The target is Mth938 domain-containing protein.

Target sequence: MATTPLSNEGAGRKTEDGDGPPSVASPHAKNAKPSDLTSPLITSISWGRIKVHGIIEELKDAKVWPGGGRAWDWGETGTRHNPGIQLADVEELLEHGAQVVVLSRGMDERLRVADSVVKAIESRGVKVHVAETQAAVAIYNELGKEGIAVGALFHSTC

Starting minibinder: SHHHDDEEELRELIRMIREFMEKYGASEEARRAFRRALRGEGAELYRGMKRTMHRMMDEMEAAGIFDKEAEEEHDHIAEMIRELLERALANQ

Backbone model:
Amino acid sequence: MATTPLSNEGAGRKTEDGDGPPSVASPHAKNAKPSDLTSPLITSISWGRIKVHGIIEELKDAKVWPGGGRAWDWGETGTRHNPGIQLADVEELLEHGAQVVVLSRGMDERLRVADSVVKAIESRGVKVHVAETQAAVAIYNELGKEGIAVGALFHSTC
Amino acid sequence: SHHHDDEEELRELIRMIREFMEKYGASEEARRAFRRALRGEGAELYRGMKRTMHRMMDEMEAAGIFDKEAEEEHDHIAEMIRELLERALANQ
């Protein structure tokens, strides 16, 4: 017989069969899940290769933030080595709650970061570190291990 | 094995840079920069090569030329320059 009590949707079988429709693709959720607040560590960095915890693909360029990260596509904002990283490249990090951002200059330091961009980020109460990429990864990982809401832009070539 | 291997890698690097310059149409300024770099020795040679490659890529970017194949070829050449520079610095 039915030993499945409708214990008010606590059971494991059809608990999601409530009256509400499944919100499979509900991008309107305002609350981030708590499990998405940790900045993913960089597990490997070498010329042209970045490994981010939780991302299967090796990336040449990466954006990371509290709770996640992705490939950084310079075409999205039109970023070039000169004049360099734009505030627009950083916006996604801030939207995901970064309170500290780390901006890498590339392994040959060819990628520029203008003072005006640093000042714009700082004007929002966000601390900025600018460094060569290997140093930038070290700074980011240390802050992440301390539980700080850190975001970063990493460029693993020149 | 270091000096012998380094000489062969240097010759290969020079060939690759020359082929890159011909393929992508390096400016006269870039070609002169390369010739200046080749007069250097040790670490200064490799630093000059790095500056030359950066100049060529910066010129292409400034001209609105965004060639993914060129960037990949540059990144490979830059990696070789980086490795040889590090070895030169370690042998000072």
């Amino acid at each position: 017989m039915a030993t499945t009590p409708l214990s008010n949707e606590g059971a494991g079988r059809k608990t999601e069969d409530g009256d509400g429709p499944p919100s499979v693709a509900s991008p309107h959720a305002k609350n981030a899940k708590p499990s998405d607040l940790t900045s993913p560590l960089i597990t490997s960095i070498s010329w042209g290769r970045i490994k981010v915890h939780g991302i299967i693909e090796e990336l040449k360029d990466a954006k990371v933030w509290p709770g996640g990260g992705r490939a950084w596509d310079w075409g999205e904002t039109g970023t070039r080595h000169n004049p360099g990283i734009q505030l627009a490249d950083v916006e996604e990090l801030l939207e995901h709650g970064a309170q500290v951002v780390v901006l890498s200059r590339g392994m040959d330091e060819r990628l520029r970061v203008a003072d005006s961009v640093v000042k714009a980020i700082e004007s929002r109460g966000v601390k900025v570190h600018v460094a060569e990429t290997q140093a930038a990864v070290a700074i980011y990982n240390e802050l992440g291990k301390e539980g700080i809401a850190v975001g970063a832009l990493f460029h693993s070539t020149c | 094995s270091h000096h012998h291997d380094d000489e062969e890698e240097l010759r290969e690097l020079i060939r690759m840079i020359r082929e890159f310059m011909e393929k992508y149409g390096a400016s006269e300024e870039a070609r002169r920069a390369f010739r200046r770099a080749l007069r250097g020795e040790g670490a200064e040679l490799y630093r000059g090569m790095k500056r030359t490659m950066h100049r060529m890529m910066d010129e292409m970017e400034a001209a609105g030329i965004f060639d993914k194949e060129a960037e990949e070829e540059h990144d490979h050449i830059a990696e070789m320059i980086r490795e040889l520079l590090e070895r030169a610095l370690a042998n000072q």

All structures and binding outcomes here are computed predictions, not measurements.

The first variant puts glutamine in place of the binder's Glu79, a helix 4 residue that rests against the target's Trp47. It is predicted to bind about as well as the starting design, which remains the parent sequence. Glutamine lies against the same ring, so this contact does not seem to need a negative charge.

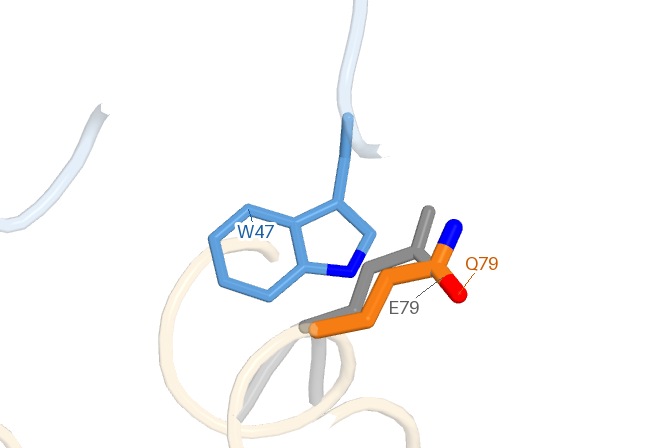
Glutamine in place of Glu79 beside target Trp47, with the old side chain gray, the new one orange and the target blue. Each close-up shows one of several predicted models, with close polar atoms joined by dashes; the description keeps to bonds found in a majority of the models.

Next comes lysine in place of Glu61 on helix 3. The glutamate leans on target Arg80, hydrogen bonds to the backbone and side chain of His81, and forms a salt bridge with Arg110. Predicted binding is far worse. Lysine keeps only a hydrogen bond to His81, and its positive charge is probably unwelcome near those arginines.

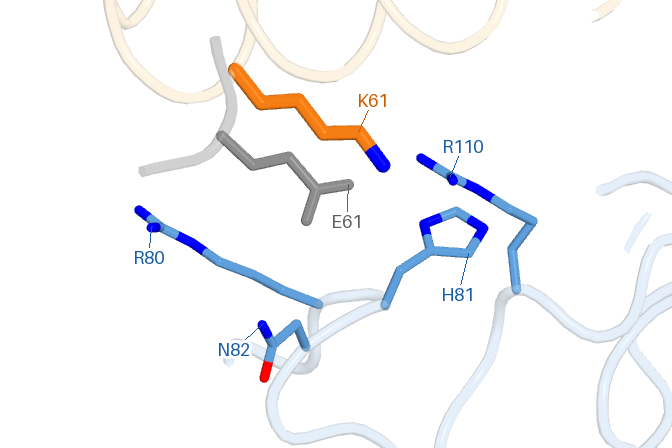
Lysine in place of Glu61, with target Arg80, His81, Asn82 and Arg110.

Another variant combines leucine in place of Lys50, arginine in place of Glu61 and arginine in place of Glu71. The original residues form salt bridges with target Asp108, Arg110 and Lys60, respectively. This design is predicted to bind far more weakly, and no reliable bound arrangement emerges. Losing complementary charges across helices 3 and 4 is a plausible cause, though the individual effects cannot be separated.

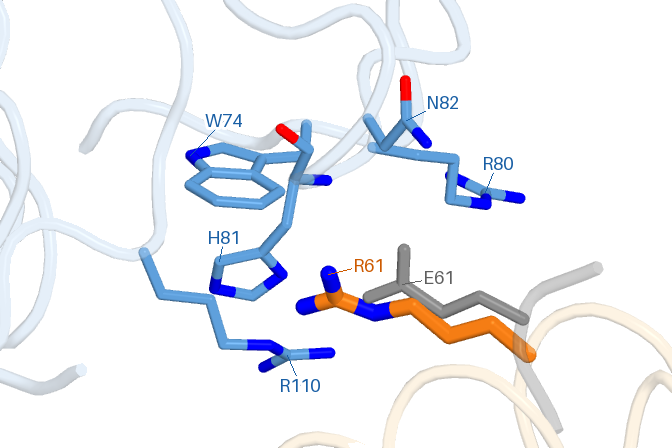
Arginine in place of Glu61, overlaid on the parent's pose near target Arg80, His81 and Arg110.

On helix 4, proline goes in place of Ala78, lysine in place of Glu79 and tyrosine in place of Arg82. Each old residue touches target Trp47, and Arg82 also contacts Met107 and hydrogen bonds to its backbone and to Gln134. The variant is predicted to bind worse. The Trp47 and Met107 packing survives and Pro78 reaches target Cys158, but the arginine's hydrogen bonds vanish, along with Glu61's hold on Arg80 and His81. Proline may also distort the helix.

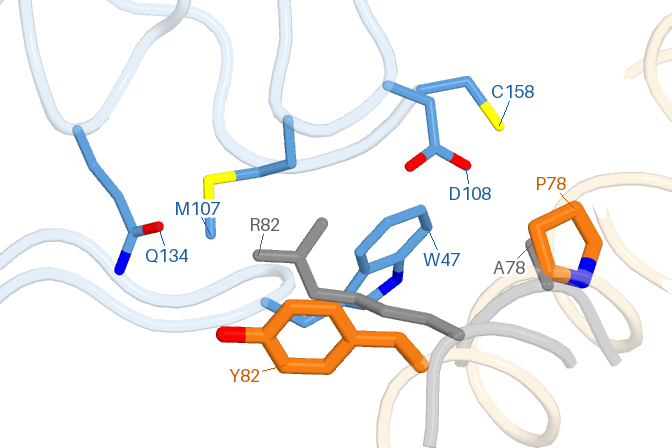
Tyrosine in place of Arg82 and proline in place of Ala78, with target Trp47, Met107, Gln134 and Cys158.

The next set is alanine in place of Glu61, leucine in place of the loop residue Phe66, and glutamate in place of Arg82. Glu61 and Phe66 both touch target Arg80, while Arg82 spans Trp47, Met107 and Gln134. Binding is predicted to weaken. Ala61 and Leu66 find no lasting partner, Glu82 keeps only Trp47, and the binder's Glu71 and Asp75 lose contacts too, suggesting a general loosening.

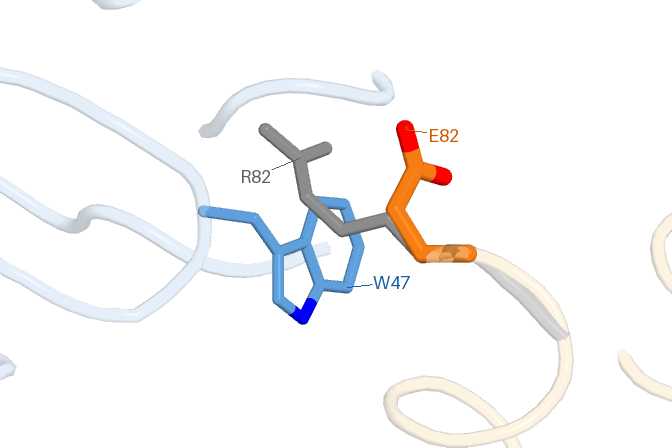
Glutamate in place of Arg82 beside target Trp47, with the old binder overlaid on the new pose.

Now take glutamate in place of Lys50, histidine in place of Asp58 and lysine in place of Arg82. In the parent sequence, Lys50 pairs with target Asp108, Asp58 pairs with Arg110, and Arg82 hydrogen bonds to Met107 and Gln134. The prediction is for much weaker binding. There is no trustworthy model of this complex, but an acid facing Asp108 and the loss of one facing Arg110 could both contribute.

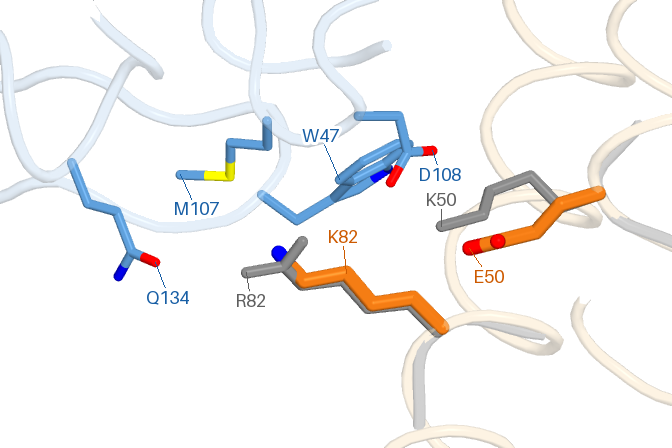
Lysine in place of Arg82 and glutamate in place of Lys50, overlaid on the parent's pose near target Trp47, Met107, Asp108 and Gln134.

Valine in place of Glu61 is a single swap at the residue that engages target Arg80, His81 and Arg110. It is predicted to bind far worse. Valine touches target Asn82 instead, the binder shifts, and helix 4 loses the Glu71 salt bridge to Lys60 and the Asp75 backbone hydrogen bond to Trp47. Since a neutral residue fails as lysine does, the glutamate's own polar contacts probably matter, beyond any repulsion.

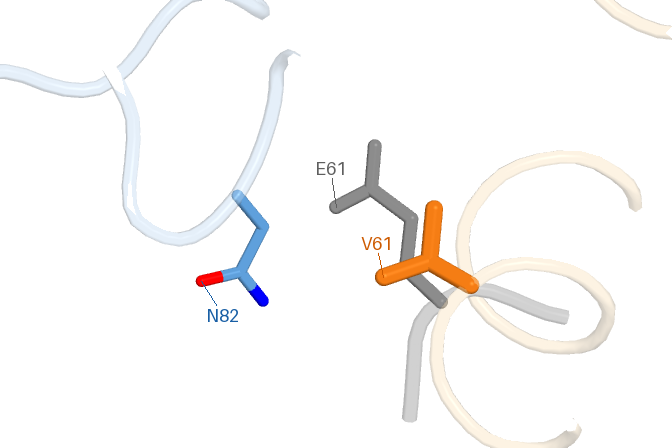
Valine in place of Glu61 near target Asn82, with the old binder overlaid on the new pose.

With valine in place of Glu79, the swap falls beside target Trp47 again. This variant is predicted to bind more weakly. Valine still meets the ring, but the binder's Asp75 loses its backbone hydrogen bond to it. As glutamine is tolerated here, the likelier problem is valine's short, branched shape, which suits helices poorly.

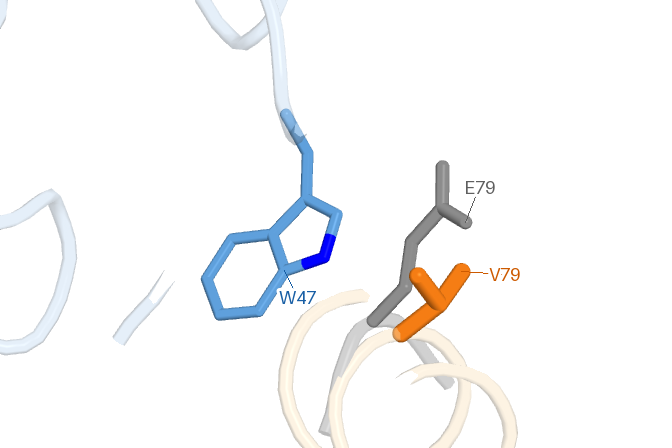
Valine in place of Glu79, next to target Trp47.

One helical turn away, lysine goes in place of Asp75. Besides its backbone bond to Trp47, the aspartate touches target Thr157 and forms a salt bridge with Lys60. Predicted binding is worse. The Trp47 and Thr157 contacts persist while the salt bridge goes, which points to the charge reversal beside Lys60.

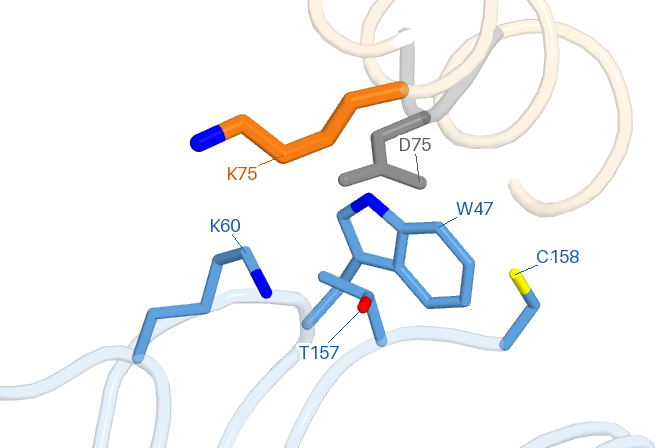
Lysine in place of Asp75, with target Trp47, Lys60, Thr157 and Cys158.

In the loop between helices 3 and 4, threonine goes in place of Phe66, whose ring lies against target Arg80. The variant is predicted to bind far more tightly and becomes the parent sequence. Threonine only grazes Arg80, but the binder's Met57 now settles against target His81, Arg110 and Cys158. Meanwhile Glu61 gives up its salt bridge to Arg110, and binder His74 leaves Cys158. Removing the bulky ring may let helix 3 seat more snugly.

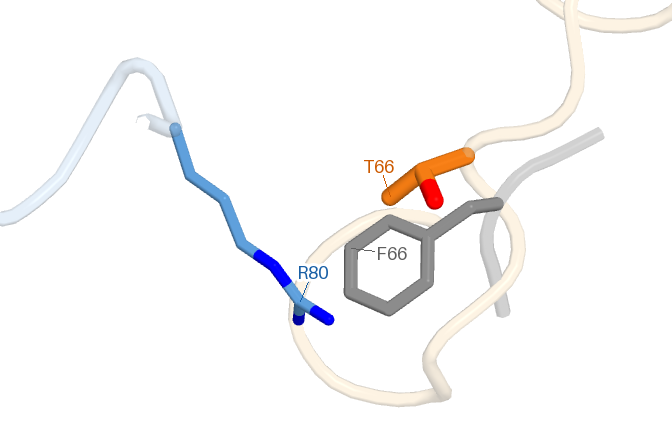
Threonine in place of Phe66, beside target Arg80.

Onto that background go glutamate in place of Ala62, glycine in place of Ala78 and lysine in place of Glu79. Ala62 just brushes target Arg80, and the other two sit against Trp47. This combination is predicted to bind better, so all three swaps join the parent sequence. Glu62 remains marginal to Arg80, Gly78 hardly reaches Trp47, Lys79 lies along that ring, and Asp75 gains packing against target Lys60. An acid near Arg80 or extra room at position 78 might help, but no swap can be credited alone.

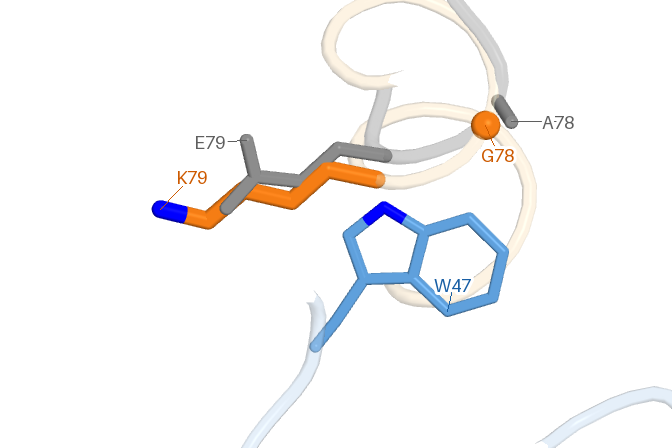
Lysine in place of Glu79 and glycine in place of Ala78, beside target Trp47.

Leucine in place of Met49 alters a helix 3 residue with no consistent target partner. Predicted binding is essentially unchanged, and methionine stays. Leucine does not engage the target either, as one might expect of a conservative swap outside the contact surface.

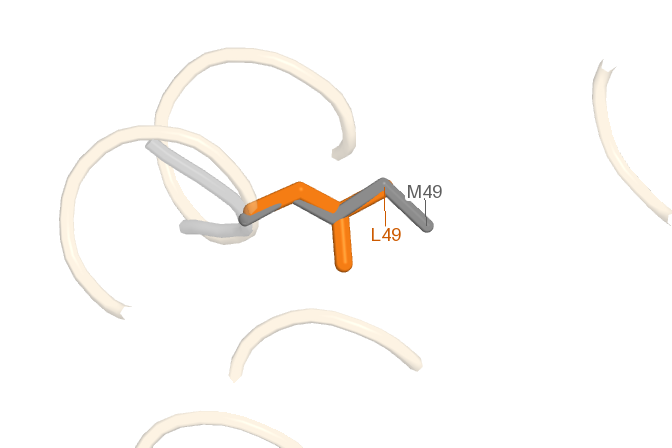
Leucine in place of Met49, with no target residue near enough to show.

The following variant has asparagine in place of Lys50, isoleucine in place of Met57 and glutamate in place of Asp75. On the target, Lys50 pairs with Asp108, Met57 touches His81 and Cys158, and Asp75 meets Trp47, Lys60 and Thr157. It is predicted to bind worse. Asn50 offers Asp108 only a hydrogen bond, Ile57 scarcely reaches His81, and neither Glu75 nor Glu71 forms a salt bridge with Lys60. Gains elsewhere, including a bridge from binder Arg82 to Asp108, apparently do not compensate.

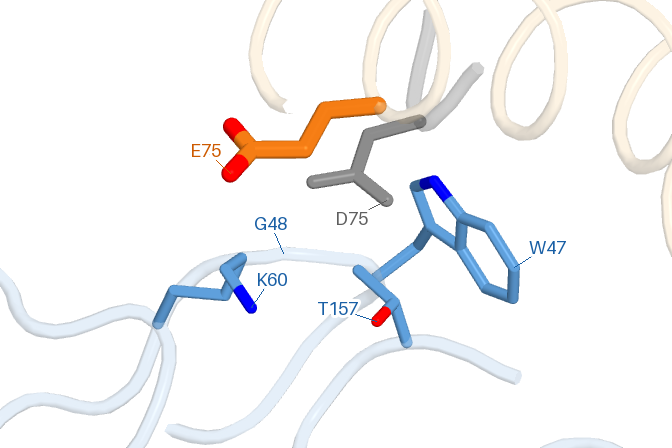
Glutamate in place of Asp75, with target Trp47, Gly48, Lys60 and Thr157.

Phenylalanine in place of Thr66 restores the original loop residue, at a position that now makes no persistent target contact. Weaker binding is predicted. The ring finds no stable partner and the binder moves on the target, supporting the idea that this position acts through how the binder sits.

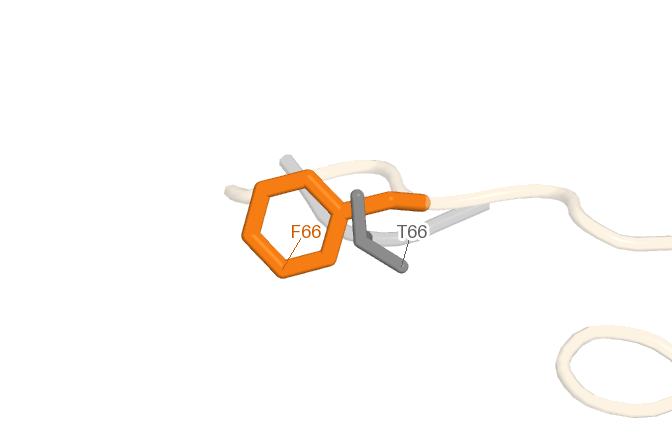
Phenylalanine in place of Thr66, with no target residue close enough to draw.

Over on helix 2, lysine goes in place of Arg39, which has no regular contact with the target. The variant is predicted to bind about equally well and is not carried forward. Lysine preserves the charge and likewise stays clear of the interface, which probably explains the tie.

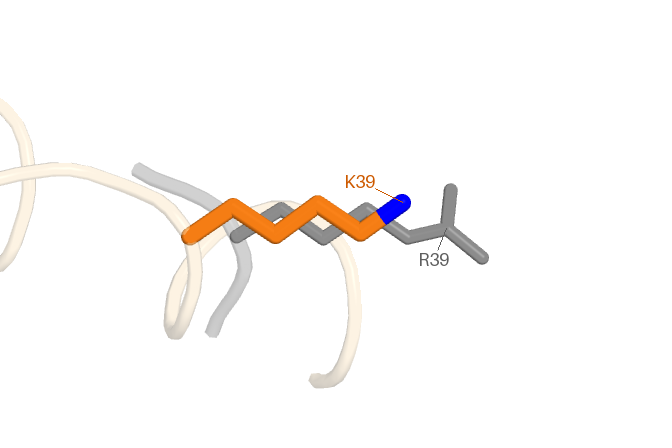
Lysine in place of Arg39, with no target residue in range.

Then come tyrosine in place of Asp58, glycine in place of Glu61 and methionine in place of Asp75. Asp58 pairs with target Arg110, Glu61 holds Arg80 and His81, and Asp75 contacts Trp47, Lys60 and Thr157. This design is predicted to bind far worse and cannot be placed on the target with confidence. Stripping acids from a face that meets basic residues is the likely reason.

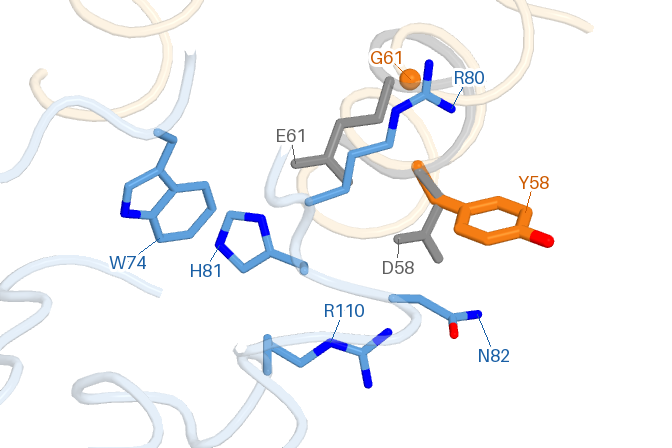
Glycine in place of Glu61 and tyrosine in place of Asp58, overlaid on the parent's pose near target Arg80, His81 and Arg110.

Another combination is arginine in place of Lys50, threonine in place of Ile65 and histidine in place of Arg82. Lys50 pairs with target Asp108, Ile65 in the loop has no settled partner, and Arg82 now touches just Trp47. It is predicted to bind much more weakly. Arg50 and His82 preserve those contacts and Thr65 adds none, so the local contacts do not explain the drop. Glu61 regains its Arg110 bridge, but Met57 leaves His81 and Cys158 and Glu61 loses its packing against His81, which may matter more.

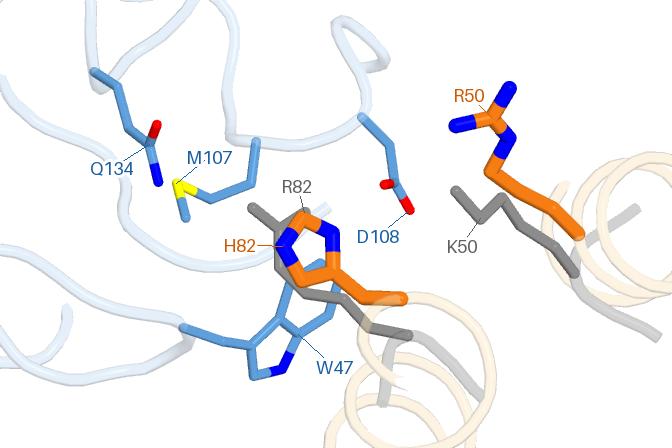
Histidine in place of Arg82 and arginine in place of Lys50, with target Trp47, Met107, Asp108 and Gln134.

Phenylalanine in place of Gly78 puts a large ring where the binder only skims target Trp47. The variant is predicted to bind worse. Phe78 reaches target Trp47, Asp108 and Cys158, yet the binder's Lys50 and His54 lose packing against Asp108, as does Asp75 against Lys60. The ring may be propping the surfaces apart.

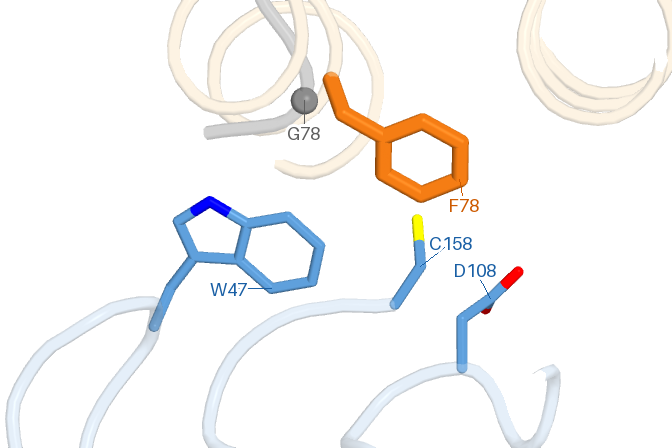
Phenylalanine in place of Gly78, with target Trp47, Asp108 and Cys158.

The best design overall carries glutamate in place of Ala62, threonine in place of Phe66, glycine in place of Ala78 and lysine in place of Glu79. It is predicted to bind far more tightly than the starting minibinder, with a confidently modelled interface.

Final sequence: SHHHDDEEELRELIRMIREFMEKYGASEEARRAFRRALRGEGAELYRGMKRTMHRMMDEMEEAGITDKEAEEEHDHIGKMIRELLERALANQ

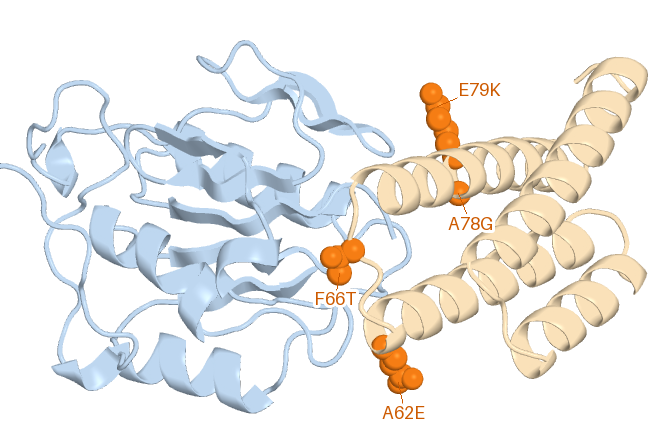
The final complex, with the target pale blue, the binder pale orange and side chains that differ from the start as orange spheres.

For this target, the predictions favor a binder whose helices 3 and 4 match the charges on the target's loops. The clearest preferences are glutamate at binder position 61, engaging Arg80 and His81, and aspartate at 75, paired with Lys60. The binder's Asp58, Glu71 and Lys50 add salt bridges to Arg110, Lys60 and Asp108, respectively, though these positions are only ever changed in combinations. Binder His54 contacts Asp108 and Arg110, and Met57 lies against His81 and Cys158, contacts that appear with the largest predicted gain.

Beside target Trp47, the models favor long side chains such as Lys79 and Arg82, with a small residue at 78. In the binder's loop they prefer threonine to phenylalanine at 66. They argue against reversing the paired charges, valine at 61 or 79, and bulk at 78, where added contacts come with weaker predicted binding.